The target is a D-Ala-D-Ala dipeptidase from the Patescibacteria group. Its binding site is built from helices and neighboring loops, with hydrophobic side chains set among polar and charged ones.

Target sequence: MSRKILSYQDLIQIEAGDNQEPLVSLNKIYPNIDCQYEKQDMKSIAGEEIYVRSSVAEKLNKVNLALKKINQDYRLKIVYGYRHPDIQKKYFDKRKKELTLQNPNLSPEQSKGLTHNFVAAPEVAGHVVGGAIDLTITSSQGDLDMGTMIGDFTDSDKIKTFAKNISQAQKENRQLLHDLMLKENFAPFYGEWWHFSYGDKEWAAFYGHQKSLYSILDFKK

Starting binder, an 84-residue minibinder: QRRLSDRDAIQYMILYIMQLKRARSASDRDLLRRFRERLRRRMTPEQERQLREALERSSDPSDDNDPEFAAKLRQLAREFIEES

Computed backbone of the complex, before any changes:
């Protein structure tokens, strides 16, 4: 299977589905999963609760149980889930504006495609449909050493899931997370070791579906 | 080596300028040098002239220190260099 990173053009070809699954509070329904935002951008919308689609929550619970069978001290730590589409659009539009200041004749489609390399366009983003999560494995001794912290972009080569310039122990920890998540049919994003999704366009492209399960929704707690 | 379409040349000119405005380290300057060299190999004389004109207009360093953006700029430059 190819480990490629998909473009805007790859993802926009996927038809958006909507199976109407509810968002659920992961903190409330599975307290054995550690849920702790690293970013504060959702605080006014969701407080301290991380929301995901109900099937995503069920799959995360199965991964957490499988993880505990491997090591009783391990549990999942989720740091981000659903993102309100206004927040995604704000991030996207800010970057688009900066990139397009260099050439006013850049077409709208070129502008979107270029910007998508830096911030996912809302119509193809996974967090805004409730299908994507950012996560790691934690223990009584703290987070497993993955070689970087979640969101540490200081060395872009090290954040790739199968980065070569990390220790063997760090590779094994990433592989453990990857294999457990894929066993529950999450799709990886090979540009970021911590990012997985289900039911979004990234997932549909990874598994060869023509249509996603989820579409953008406007949710506030 | 295949020359860039006018559309692709515009995109890579933007990426080059954005990265130039953020270059701080010797490593950044080396990446920029390699990026510029590959651009010269794949640009028409007119595209090269357009890049020189854009560079004359865009001289100020950026004070945007977003590390995610900077990392992705570097990644795209490296991919372009390796592609060519």
């Amino acid at each position: 299977m190819s480990r490629k990173i998909l473009s805007y053009q790859d993802l926009i070809q996927i038809e958006a589905g909507d199976n109407q699954e509810p968002l659920v509070s992961l903190n409330k329904i599975y307290p054995n999963i550690d849920c702790q935002y690293e970013k504060q951008d959702m605080k006014s919308i969701a407080g301290e609760e991380i929301y995901v689609r109900s099937s995503v929550a069920e799959k995360l619970n199965k991964v957490n149980l499988a993880l505990k069978k491997i090591n009783q001290d391990y549990r999942l730590k989720i740091v981000y889930g659903y993102r309100h589409p206004d927040i995604q659009k704000k991030y996207f539009d800010k970057r688009k504006k900066e990139l397009t200041l260099q050439n006013p004749n850049l077409s709208p489609e070129q502008s979107k495609g270029l910007t998508h390399n830096f911030v996912a366009a809302p119509e193809v983003a996974g967090h805004v449909v409730g299908g994507a999560i950012d996560l790691t494995i934690t223990s009584s001794q703290g987070d497993l050493d993955m070689g970087t912290m979640i969101g540490d972009f200081t060395d872009s080569d090290k954040i790739k899931t199968f980065a070569k310039n990390i220790s063997q122990a760090q590779k094994e920890n990433r592989q453990l997370l990857h294999d457990l998540m894929l066993k529950e049919n999450f799709a990886p994003f090979y540009g970021e070791w911590w990012h997985f999704s289900y039911g979004d366009k990234e997932w549909a492209a990874f598994y060869g579906h023509q249509k996603s399960l989820y579409s953008i929704l406007d949710f506030k707690k | 080596q295949r020359r860039l379409s006018d559309r692709d040349a515009i995109q890579y000119m933007i990426l080059y300028i954005m990265q130039l405005k953020r270059a701080r380290s010797a490593s950044d300057r080396d990446l920029l040098r390699r990026f510029r060299e590959r651009l010269r190999r794949r640009m028409t004389p007119e595209q090269e002239r357009q890049l020189r004109e854009a560079l004359e207009r865009s001289s100020d360093p950026s004070d945007d220190n977003d590390p995610e953006f900077a990392a992705k700029l570097r990644q795209l430059a490296r991919e372009f260099i390796e592609e060519s």

Every structure and binding effect here is predicted by computation, with no experimental measurements.

At the start, binder helix 1 lays I14, L15 and M18 across a target surface that includes L99, L114 and F118. Binder helix 4 also meets F118 and runs past target F153 and K160. Binder R22 forms a salt bridge with target E98, while binder loop residues D64 and D66 pair with target R95. Each variant is compared with the parent sequence, meaning the best design so far.

## Variant 1: S58A+D64A+A71V

S58A+D64A+A71V is predicted to diminish binding sharply. In the parent's loop, S58 hydrogen-bonds to target Q102 and D64 pairs with target R95, and alanine's side chain can do neither. Valine also adds bulk where helix 4 meets target F153. The variant cannot be placed reliably on the target, so the cause remains open.

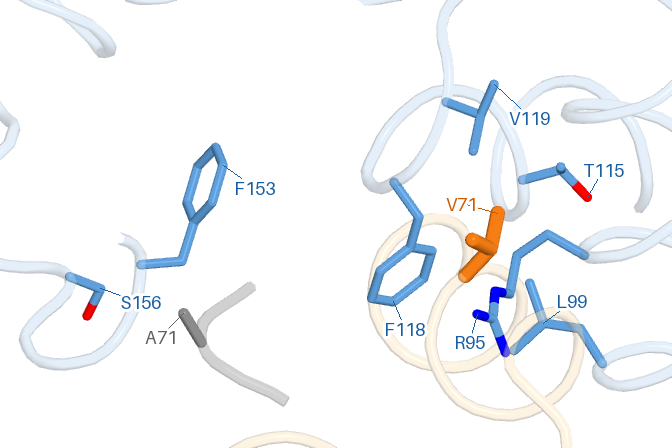
A71V overlaid on the parent's pose, with the old side chain gray, the new one orange, and target residues including F118, F153 and S156 blue. Here and below, any dashes link polar atoms that lie close in one sampled model; the discussion ignores those that don't recur across predictions.

## Variant 2: I14S

I14S is expected to help and enters the parent sequence. On helix 1, isoleucine touches target L99, Q102, N103, L106 and L114, whereas serine hydrogen-bonds to N103. Nearby, binder I10 shifts from target N103 to L114, and binder Q11 gains a hydrogen bond to target N117. A small polar residue may suit this partly polar spot and let the helix settle differently.

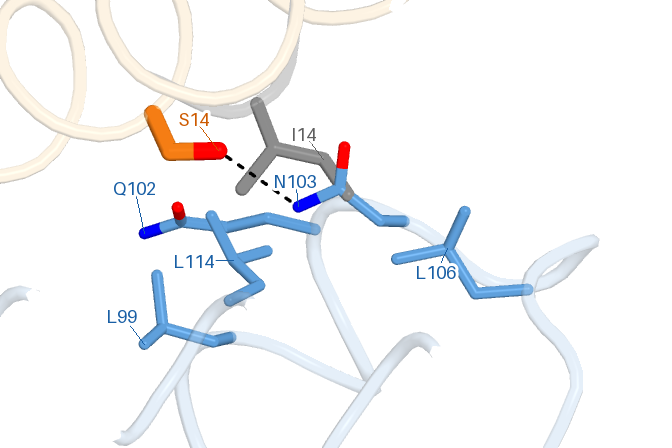
I14S among target L99, Q102, N103, L106 and L114.

## Variant 3: R22N

R22N gives a much poorer predicted binder. The helix 1 arginine forms a salt bridge with target E98, while the shorter, neutral asparagine makes no lasting contact. That bridge apparently outweighs any repulsion from nearby target R95, and R22 stays.

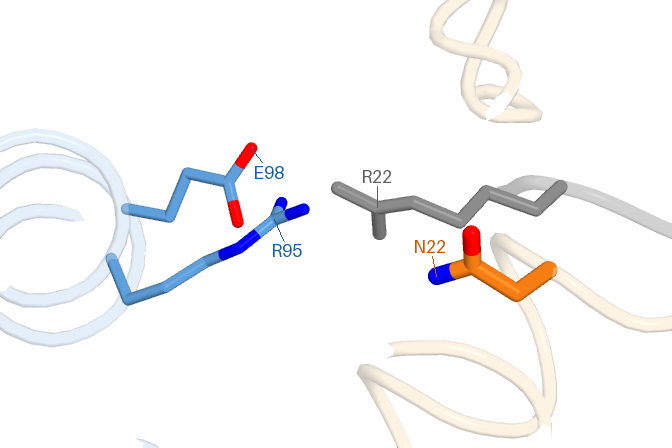
R22N beside target R95 and E98.

## Variant 4: E79P

E79P is predicted to be severely damaging. The parent's glutamate pairs with target K160, and the variant has no dependable modelled pose. Proline removes the charge and lacks the backbone hydrogen that helices rely on, so it may also distort helix 4.

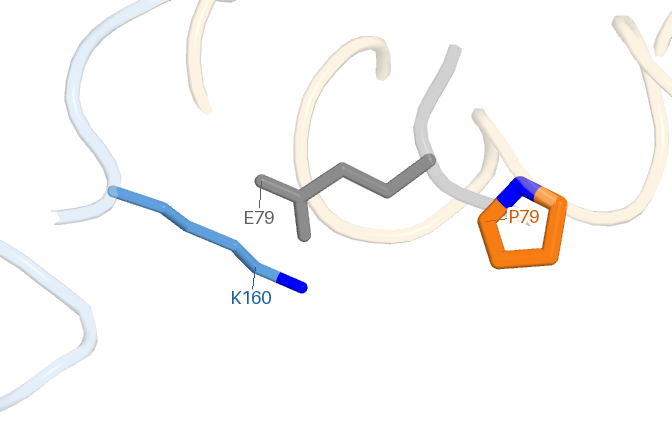
E79P overlaid on the parent's pose near target K160.

## Variant 5: R57T

R57T is predicted to be tolerated, but brings no clear gain and is not kept. From helix 3, arginine hydrogen-bonds to the backbone of target Q102 and rests against P104. Threonine loses these contacts, which suggests that they contribute little.

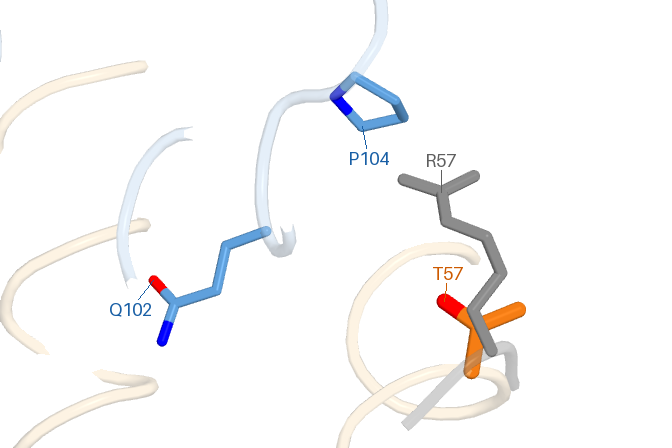
R57T with target Q102 and P104.

## Variant 6: R22K+D64I+Q75R

R22K+D64I+Q75R is far less likely to bind, by the model. In the parent, R22 pairs with target E98, D64 pairs with target K94 and R95, and Q75 on helix 4 touches target I159. Removing an acid and adding a base could be unfavorable near the target's positive residues, but the variant's placement is uncertain and no single replacement can be blamed.

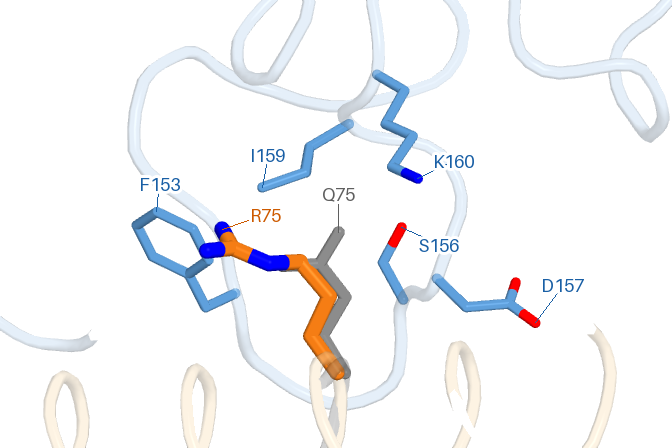
Q75R overlaid on the parent's pose near target F153, S156, D157, I159 and K160.

## Variant 7: L15W+M18Q+E68L

L15W+M18Q+E68L is expected to hurt badly. The parent's L15 and M18 both contact target F118, M18 also meets target E98 and L99, and E68 on helix 4 pairs with target K39. No reliable complex emerges. Crowding by tryptophan, glutamine's polarity and the loss of the acid are all plausible causes.

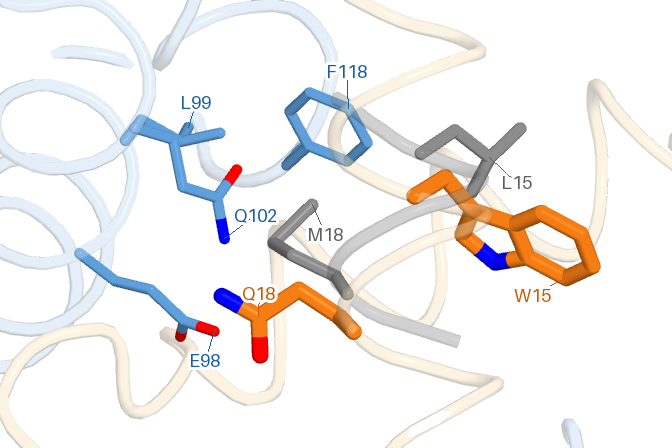
L15W and M18Q overlaid on the parent's pose with target E98, L99, Q102 and F118.

## Variant 8: L15P+R22D+D66F

L15P+R22D+D66F is predicted to diminish binding greatly. With no trustworthy pose, only the parent's contacts offer clues. Proline may disrupt helix 1 where it meets target F118, aspartate reverses the charge facing target E98, and phenylalanine cannot replace the loop's salt bridge to target R95.

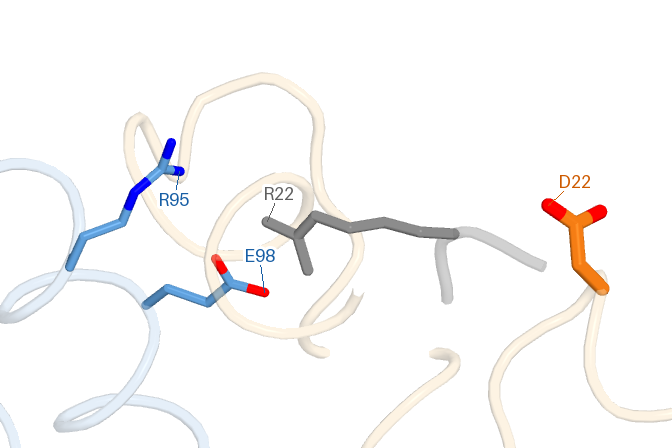
R22D overlaid on the parent's pose beside target R95 and E98.

## Variant 9: K21R

K21R is predicted to boost binding and is carried forward. The helix 1 lysine only grazes target E98 and Q102, but arginine forms a salt bridge with E98, alongside binder R22. Since the charge is unchanged, the benefit probably comes from arginine's reach and broad hydrogen-bonding tip.

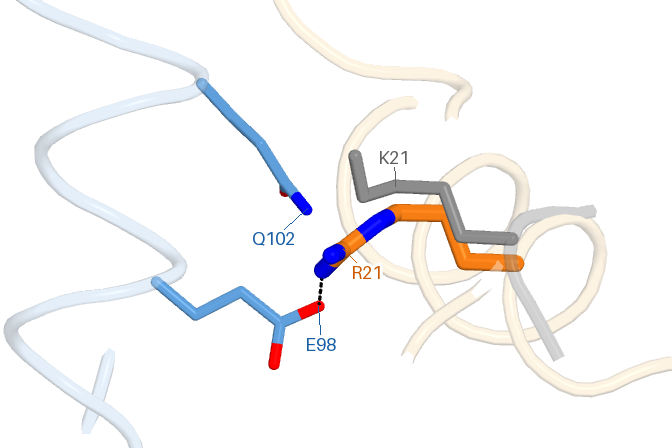
K21R near target E98 and Q102.

## Variant 10: L76H

L76H makes a poorer predicted binder. The helix 4 leucine lies against target F118, whereas histidine only brushes N117 and F118. Binder R78 gains a hydrogen bond to target S156, which seems insufficient to offset the reduced hydrophobic contact.

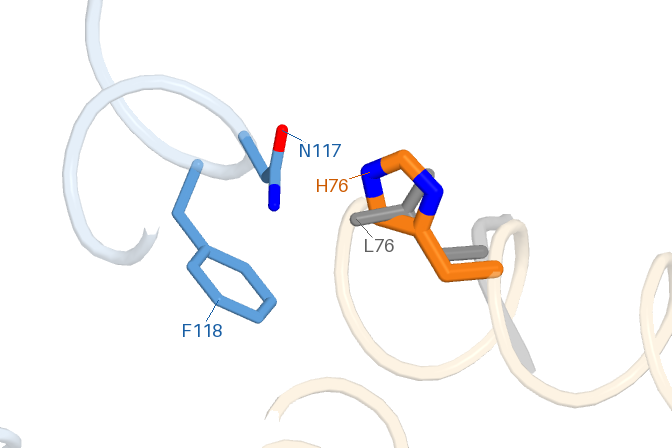
L76H next to target N117 and F118.

## Variant 11: K72N

K72N is expected to hurt considerably. The helix 4 lysine makes only glancing contact with target F118 and E192, and asparagine actually adds a hydrogen bond to the F118 backbone. However, binder E68 now sits close to target E192. The lysine's positive charge may ease repulsion between these acids.

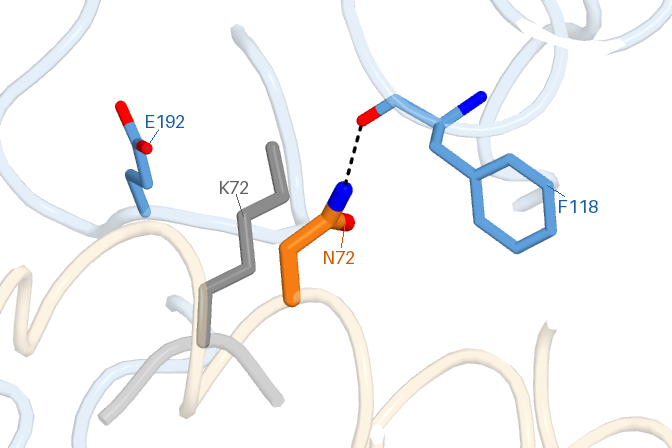
K72N with target F118 and E192.

## Variant 12: Q11L+L20A+A71G

Q11L+L20A+A71G is predicted to be advantageous and becomes the parent sequence. On helix 1, L11 trades glutamine's hydrogen bond to target N117 for packing across L114, N117 and F118. Binder position 20 has no persistent target contact before or after, and G71 sits more lightly against target F153 than alanine does. The new hydrophobic packing is a plausible explanation, although this variant cannot separate the replacements.

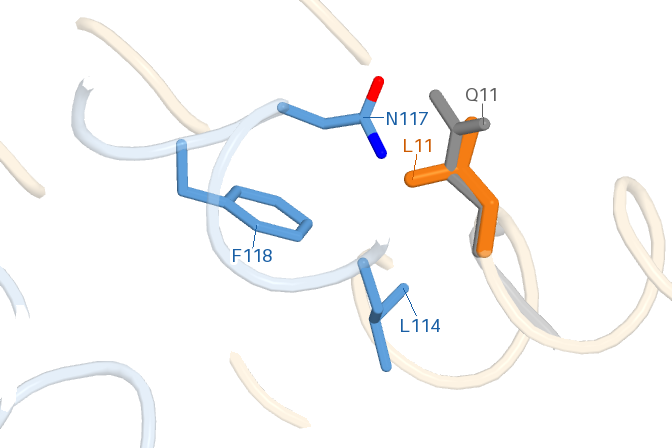
Q11L among target L114, N117 and F118.

## Variant 13: L11R

With L11R, the design is less likely to bind, by the model. Arginine keeps contact with target N117 but loses L114 and F118. This supports a preference for a hydrophobic side chain here, and leucine stays.

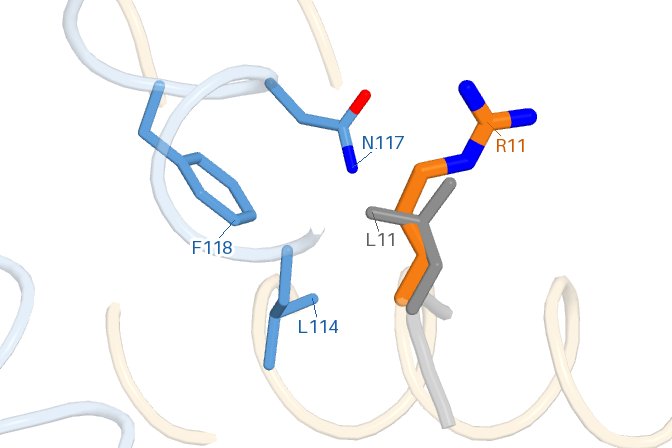
L11R facing target L114, N117 and F118.

## Variant 14: D64E+F69S+L76Y

D64E+F69S+L76Y is a far poorer predicted binder. In the parent, D64 pairs with target K94 and R95, while F69 and L76 on helix 4 lean against target R95 and F118, respectively. A longer acid, a small polar serine or a bulky tyrosine could each upset that fit, but the pose is too uncertain to tell.

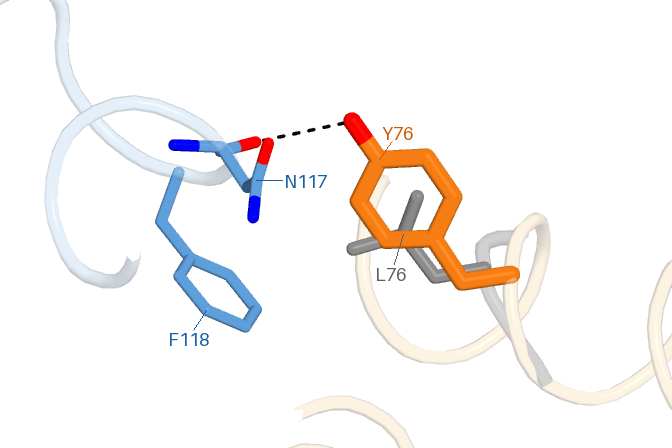
L76Y overlaid on the parent's pose near target N117 and F118.

## Variant 15: G71S

G71S is predicted to be highly damaging. Glycine scarcely meets target F153 and S156, while serine presses against F153 and hydrogen-bonds to its backbone. These added contacts do not explain the result, a reminder that a new hydrogen bond need not improve a design.

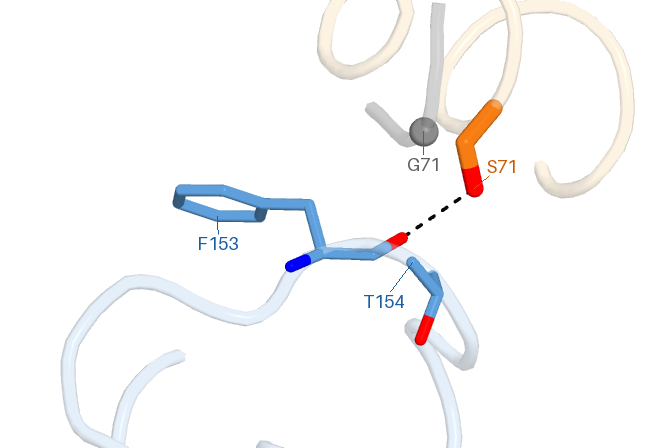
G71S beside target F153 and T154.

## Variant 16: L15T+E53A+F69L

L15T+E53A+F69L yields a better predicted binder and is adopted as the parent sequence. T15 largely withdraws from target F118, while L69 reaches it and keeps contact with target R95. Position 53 on helix 3 has no stable target contact either way. Binder S58 gains a hydrogen bond to target Q102, and binder D66 loses its bridge to R95. Repacking around F118 may help, but the credit belongs to the set.

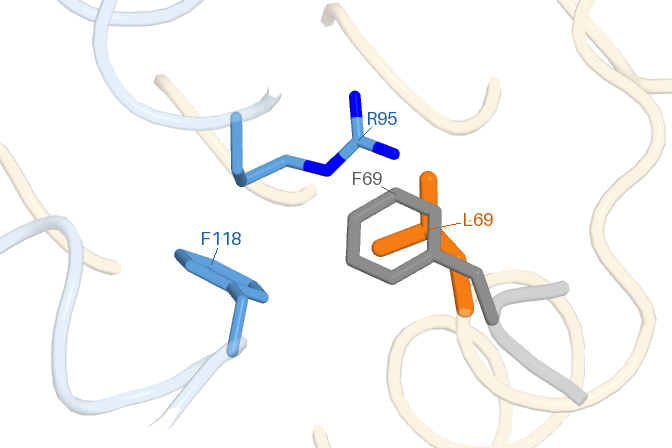
F69L with target R95 and F118.

## Variant 17: S14N+R22K+E79A

S14N+R22K+E79A is expected to hurt greatly. Binder N14 keeps the hydrogen bond to target N103 and adds contact with L99 and L114. However, binder K22 and A79 lose the salt bridges to target E98 and K160. Those losses are a plausible cause, though extra bulk at position 14 may also matter.

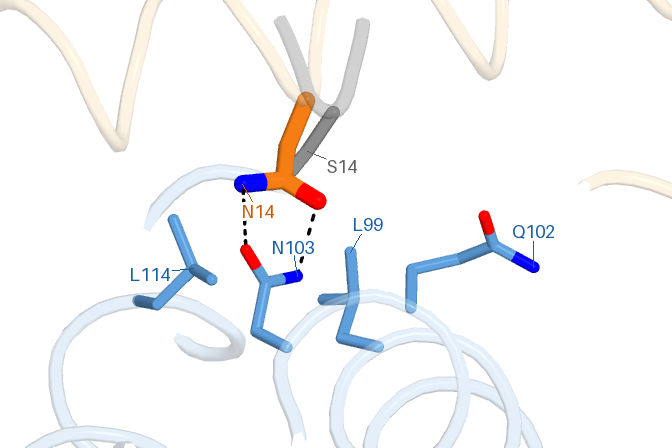
S14N among target L99, Q102, N103 and L114.

## Variant 18: D60E

D60E leaves predicted binding about the same, so the parent sequence stands. Neither acid holds a target contact from this loop position, consistent with a neutral outcome.

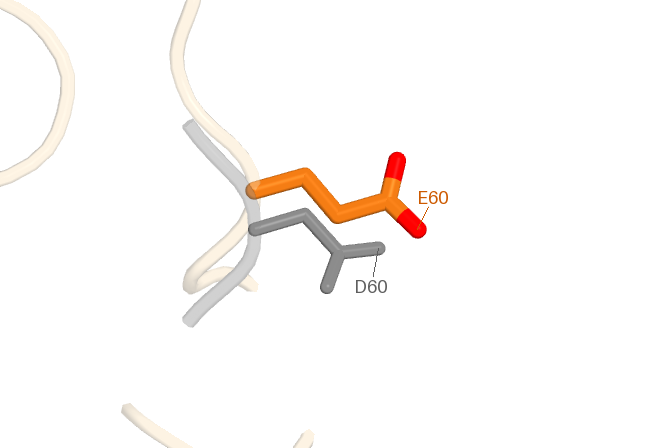
D60E, with no target residue close enough to draw.

## The final design

The best design is variant 16, a far better predicted binder than the start, with a confidently modelled interface. It carries Q11L+S14 in place of the original Q11 and I14, together with L15T+L20A+K21R+E53A+F69L+A71G.

Final sequence: QRRLSDRDAILYMSTYIMQARRARSASDRDLLRRFRERLRRRMTPEQERQLRAALERSSDPSDDNDPELAGKLRQLAREFIEES

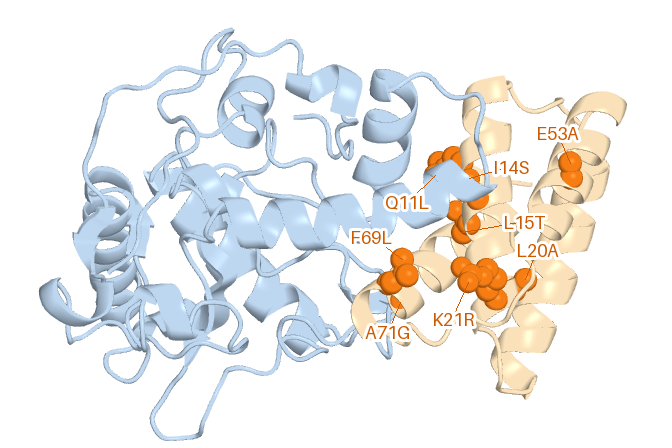
The final complex, with the target pale blue, the binder pale orange, and side chains that differ from the start as orange spheres.

## What this target wants

The predictions favor a hydrophobic center around target L99, L114 and F118, covered by binder I10, L11 and M18 from helix 1 and L69, L73 and L76 from helix 4. Leucine fares better than arginine at position 11 and histidine at 76. At binder position 14, however, a small serine that hydrogen-bonds to target N103 is preferred to isoleucine.

Around that center, the predictions favor complementary charges, most clearly arginines at binder positions 21 and 22 facing target E98. They also favor keeping binder K72. The best design pairs its D64 with target K94 and R95, its E68 with target K39, and its E79 with target K160, although no variant cleanly isolates those charges.

The predictions argue against shortening R22, placing serine at position 71, and putting proline in the interface helices. Binder positions 57 and 60 appear more forgiving, at least for the replacements tried.